User: The target is a DinB family protein from a Flavobacteriales bacterium.

Target sequence: MIAHAQLQFDELLGLVARMEQQDFTAPVPVLSNASISQHLRHILEFYICLMDAEGYTVDYDARKRDKSLETDRDATLTKLRQLRTWIAQQDRDVALTLIADHSYDGSSCERMTTSLFRELAYAFDHAIHHMALLRIGIAQQYPLLLLDPNFGVAPSTIRDRLKCAR

Starting minibinder sequence: GDDDDDDDDDDEEDRLFDAQYHLMEIFERNAGNDDALLKALKEFLEKLKNEGFSEEFIEELKELMELYLEDLEEAASQ

All structures and shifts in binding here are predictions, not measurements.

What happens when the first step makes the changes F17Q/E28M in the binder?

Model: Predicted binding is greatly reduced, so the starting design stays. Both positions lie in helix 1, where F17 nestles among target A34, Q38, H39, H42 and H130, and E28 hydrogen-bonds to target H129. The altered binder cannot be placed reliably, leaving its new contacts unknown. Losing the aromatic ring is a plausible cause, but this pair does not isolate it.

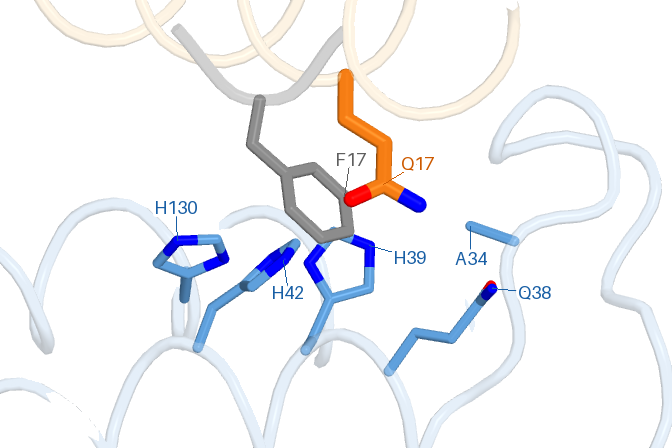
Binder change F17Q beside target A34, Q38, H39, H42 and H130, with the old side chain gray, the new one orange and target residues blue. Only one of the repeated predictions is pictured each time, with dashes for its possible hydrogen bonds; some don't hold up in repeat predictions, and the text doesn't count them.

User: What does F44I/Y68R do to the starting design?

Model: Predicted binding is essentially unchanged, and neither change is kept. In helix 2, F44 touches target Y104, while I44 finds no lasting partner. In helix 3, Y68 rests against target A132, whereas R68 meets target I136 and brings its positive charge near target R135. Contacts gained elsewhere, including a hydrogen bond from binder Q20 to target S32, may offset the costs.

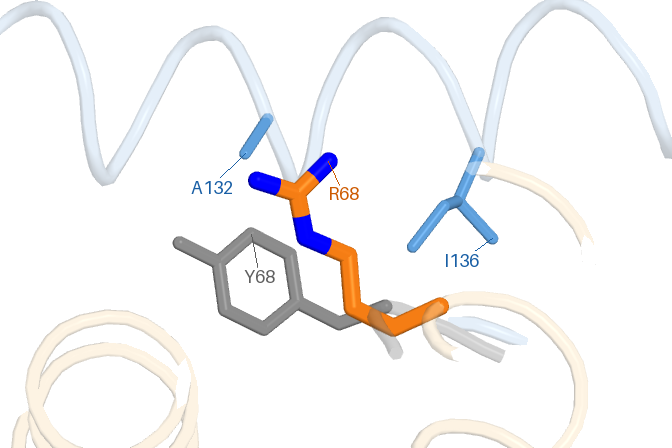
Binder change Y68R with target A132 and I136.

User: How about D6A, near the start of helix 1?

Model: Computed binding holds about level, so D6 stays. The aspartate lies against target K67, which alanine only grazes. That contact seems to contribute little.

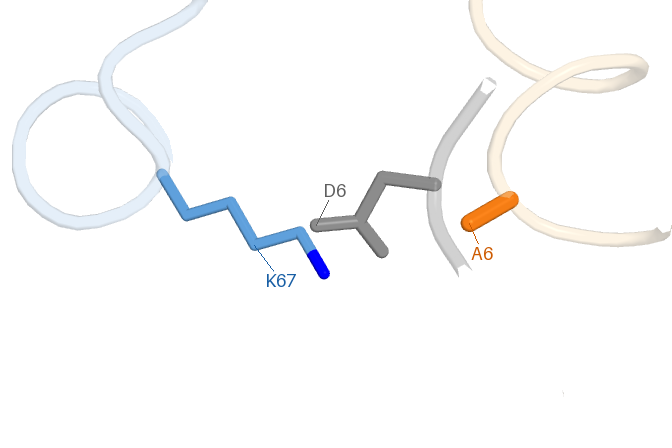
Binder change D6A next to target K67.

User: And F17Y on its own?

Model: F17Y is strongly disfavored by the calculation and is dropped. Tyrosine still meets target A34, H39, H42 and H130, and it hydrogen-bonds to target Q38. However, the binder shifts, and its L16 and A75 lose their contacts with target S32 and R161. The site probably fits phenylalanine too closely to accept an added hydroxyl without rearranging.

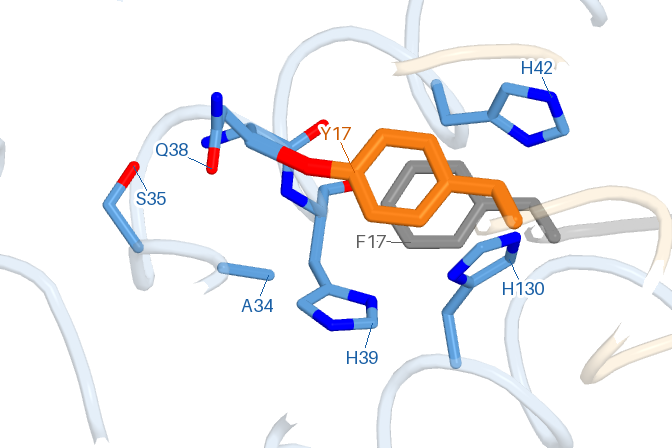
Binder change F17Y among target A34, S35, Q38, H39, H42 and H130.

User: What comes of shortening an acid with E28D?

Model: Predicted binding stays much the same, and E28 is retained. Aspartate preserves the hydrogen bond to target H129 but no longer lies snugly against it, suggesting that the extra length of glutamate matters little.

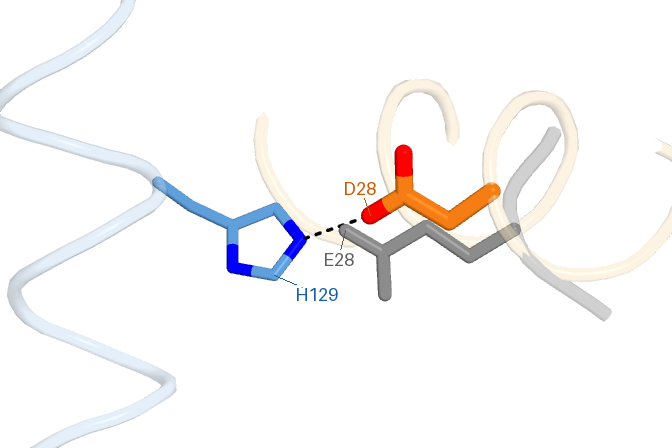
Binder change E28D beside target H129.

User: How does E25S/D71E fare?

Model: Computed binding goes down, so the pair is discarded. In helix 1, E25 sits near the like charge of target D125, and serine removes that repulsion while only brushing target H129. In helix 3, either acid at position 71 forms a salt bridge with target R135. These local contacts do not explain the decline, although binder L16 and A75 again lose their contacts.

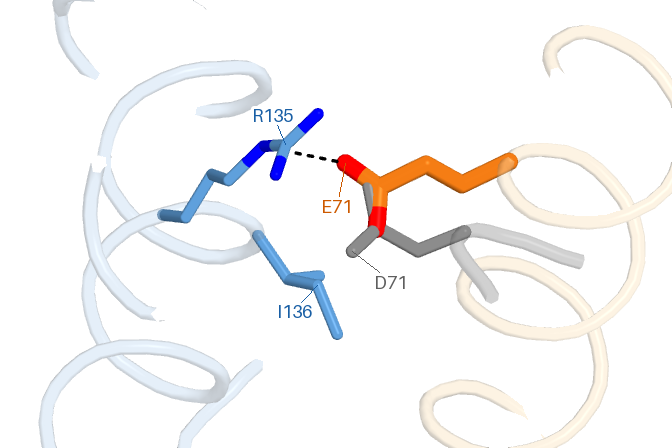
Binder change D71E with target R135 and I136.

User: What about A75S, toward the end of helix 3?

Model: The calculation has no real preference, and alanine stays. The backbone of A75 hydrogen-bonds to target R161, whereas S75 makes only glancing contact with target R135 and V153. A new hydrogen bond between binder Y21 and target D125 may compensate.

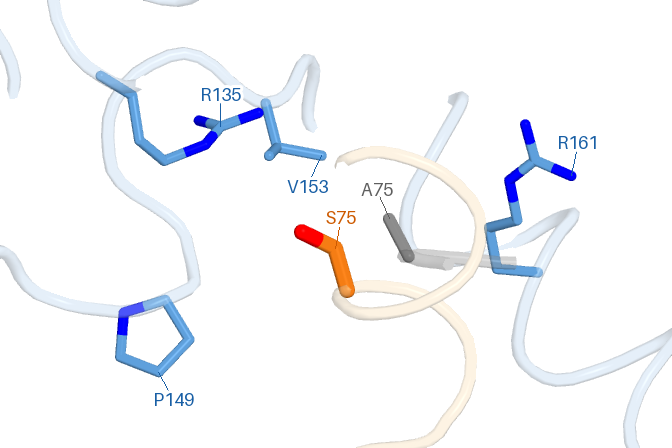
Binder change A75S near target R135, P149, V153 and R161.

User: And A75Y at the same position?

Model: Predicted binding is improved, making this the best design so far. Tyrosine keeps the backbone hydrogen bond to target R161, adds a hydrogen bond to target N150, and lies against target V153, T157 and R161. Its large ring and polar tip apparently engage a surface that alanine and serine are too small to cover.

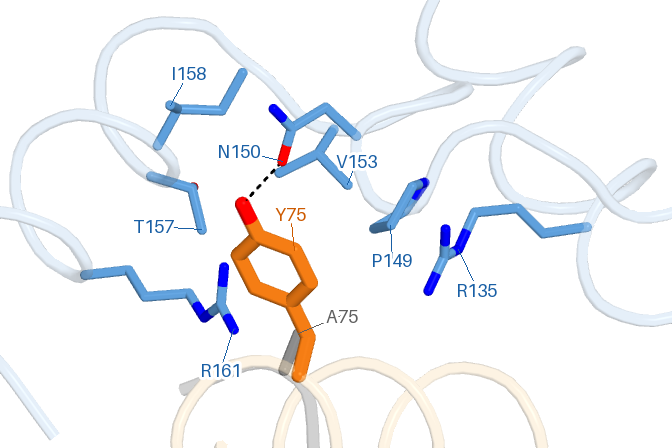
Binder change A75Y among target R135, P149, N150, V153, T157, I158 and R161.

User: With Y75 carried forward, what does E25D/L64K do?

Model: The pair is inferior by the score and is set aside. In helix 3, L64 sits in a hydrophobic patch formed by target L31, L133 and I136. Lysine keeps only L31 of these and hydrogen-bonds to target S32, which loses its bond to binder E60. D25 just skims target H129. Putting a charge on the hydrophobic patch is the likelier cost, though the changes are not separated.

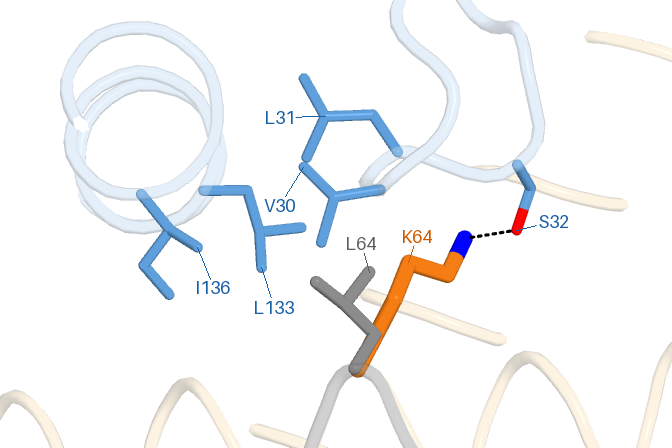
Binder change L64K with target V30, L31, S32, L133 and I136.

User: What is the result of E25K/A76L?

Model: Computed binding goes up, and both changes join Y75 in the best design so far. K25 replaces the repulsion near target D125 with a salt bridge and also leans on target H129. In helix 3, A76 has no stable contact, but leucine reaches target T157, D160 and R161, while binder Y75 gains target I158. Matching charges and burying more surface could both help, so neither change gets sole credit.

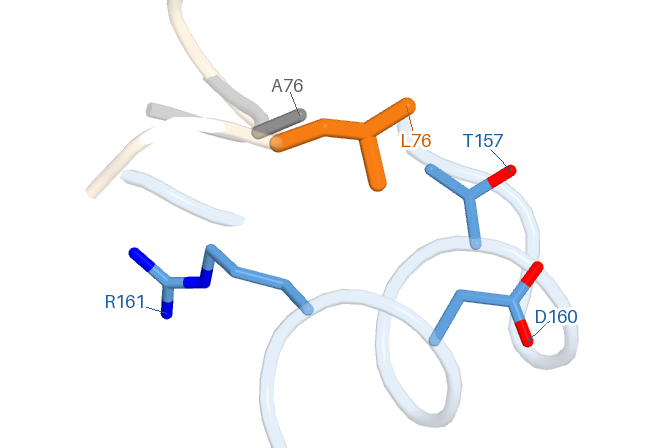
Binder change A76L beside target T157, D160 and R161.

User: Building on that design, how does D3G/M24I compare?

Model: It is disfavored by the calculation and is not kept. Position 3, in a binder loop, has no persistent contact either way. In helix 1, isoleucine touches target H129 and L133 as methionine does, but binder L64, Y68 and L76 lose target L31, A132 and T157, respectively. The stiffer, branched side chain may disturb how helix 3 settles.

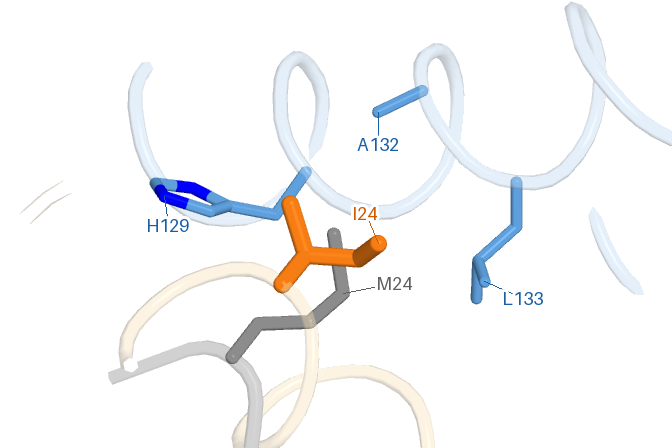
Binder change M24I with target H129, A132 and L133.

User: What happens with E60N/D71F, both in helix 3?

Model: Predicted binding is about unchanged, so neither is adopted. N60 retains the hydrogen bond to target S32 and adds bonds to the backbone of target P29, V30 and S32. F71 trades the salt bridge with target R135 for close contact with that residue and target V153. Gains and losses may cancel, or both changes may be neutral.

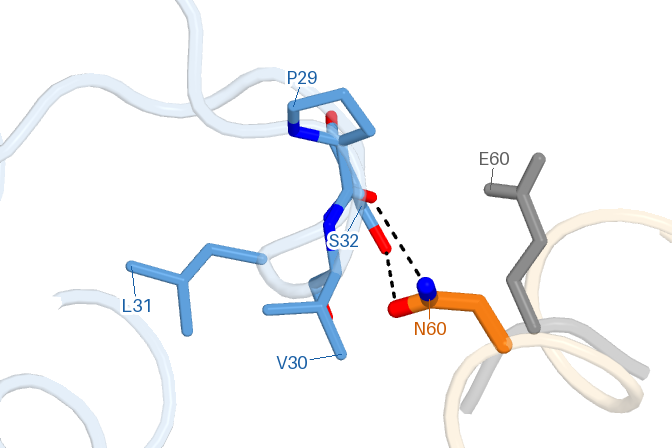
Binder change E60N alongside target P29, V30, L31 and S32.

User: And D3G/E63K?

Model: Computed binding hardly moves, and the best design so far stands. Neither loop position 3 nor position 63 in helix 3 holds on to the target, before or after. Since D3G appears tolerated here, M24I becomes the more likely source of the decline with D3G/M24I.

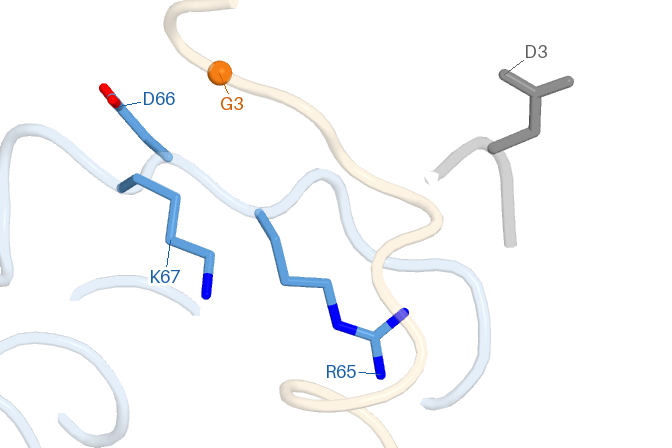
Binder change D3G near target R65, D66 and K67, with the old binder overlaid on the new pose.

User: What does E13T/L16Y do in helix 1?

Model: The pair is roughly equal by the score and is left out. Threonine gives up the hydrogen bond from E13 to target Q38 but also removes a negative charge near target E70. L16 only brushes target S32 and A34, and tyrosine finds no firm contact. Meanwhile, the salt bridge to target R41 passes from binder D10 to D14, suggesting an adaptable edge of the interface.

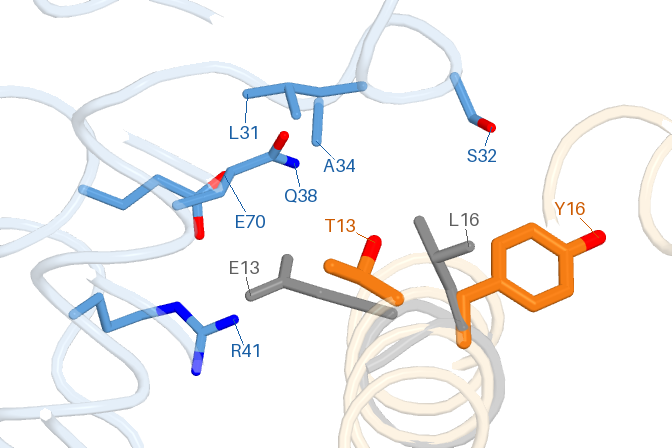
Binder changes E13T/L16Y with target L31, S32, A34, Q38, R41 and E70.

User: How does a step with E60F/L67A turn out?

Model: Predicted binding is reduced, so both helix 3 changes are dropped. F60 rests against target L31 and S32, but its ring cannot supply the hydrogen bond that E60 makes to S32. L67 covers target I136, which alanine scarcely reaches. Either the missing polar bond or the lost hydrophobic cover could be responsible.

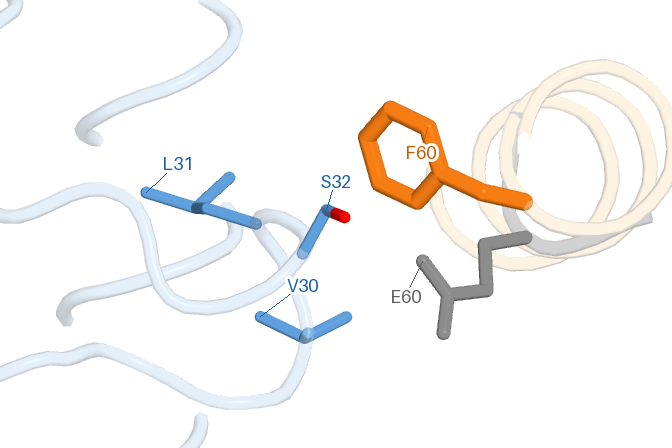
Binder change E60F beside target V30, L31 and S32.

User: What about Y21E in helix 1?

Model: Y21E is inferior by the score, and tyrosine stays. Y21 hydrogen-bonds to target D125 and lies against target H126 and H129. Glutamate keeps only the H129 contact, and binder K25 loses its salt bridge to D125. Removing a ring from the histidines while placing an acid near another acid probably accounts for the result.

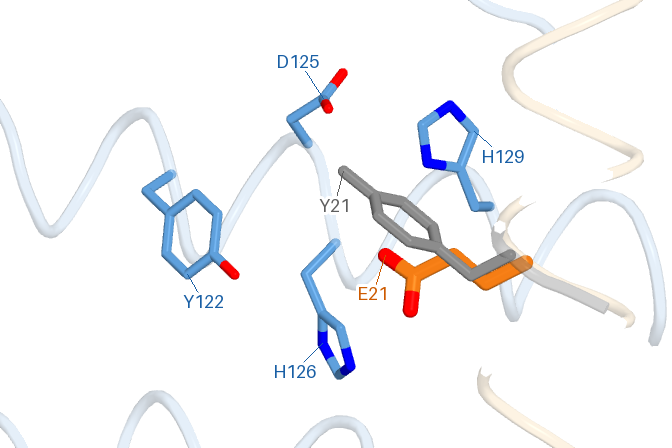
Binder change Y21E with target Y122, D125, H126 and H129.

User: And D14Y/Y21W, in the same helix?

Model: Computed binding goes down, and the pair is rejected. D14 forms salt bridges with target R63 and R65, while Y14 has no consistent partner. W21 contacts target H126, H129 and H130 and hydrogen-bonds to the H126 backbone, but target D125 loses its bonds to both binder positions 21 and 25. The lost polar interactions may outweigh the larger ring, though each change's share is unclear.

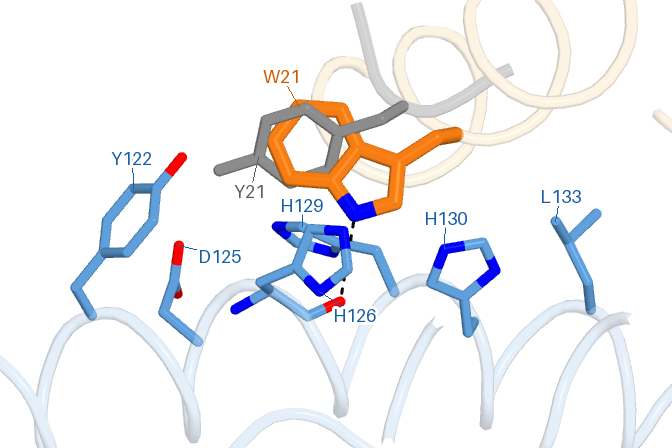
Binder change Y21W among target Y122, D125, H126, H129, H130 and L133.

User: Which design is best overall?

Model: The design carrying E25K/A75Y/A76L is best. Its predicted binding is greatly improved over the start, and its interface is modelled with confidence.

Final sequence: GDDDDDDDDDDEEDRLFDAQYHLMKIFERNAGNDDALLKALKEFLEKLKNEGFSEEFIEELKELMELYLEDLEEYLSQ

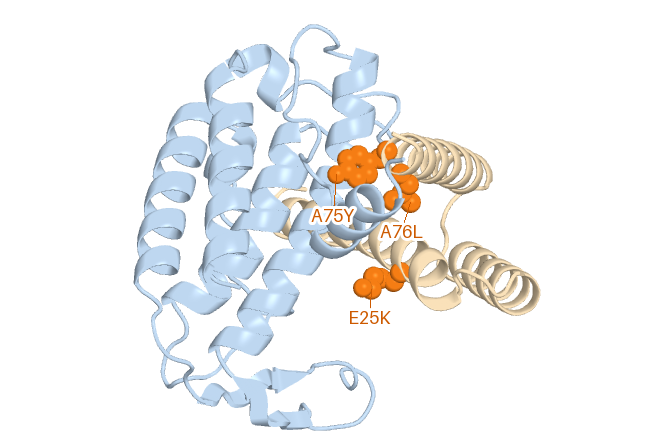
The whole final complex, with the target pale blue, the binder pale orange and the side chains of E25K/A75Y/A76L as orange spheres.

User: What does this target want from a binder?

Model: On helix 1, the predictions favor phenylalanine at 17 among target H39, H42 and H130, and tyrosine at 21 against target D125, H126 and H129. On helix 3, they favor tyrosine at 75, reaching target N150, V153, T157 and R161. Single changes support each of these.

Paired changes give less certain support for lysine at binder position 25 opposite target D125, an acid at 14 facing target R63 and R65, and a hydrogen-bonding side chain at 60 beside target S32. They also point to flexible methionine at binder position 24, leucines at 64 and 67 over the patch around target I136, and leucine at 76 by target T157.

The predictions argue most clearly against adding a hydroxyl to binder F17 or putting an acid at 21, and more tentatively against glutamine at 17, isoleucine at 24, lysine at 64 or alanine at 67. Binder positions 6, 13, 16, 44, 63 and 68 appear to tolerate the changes tried, with no predicted gain.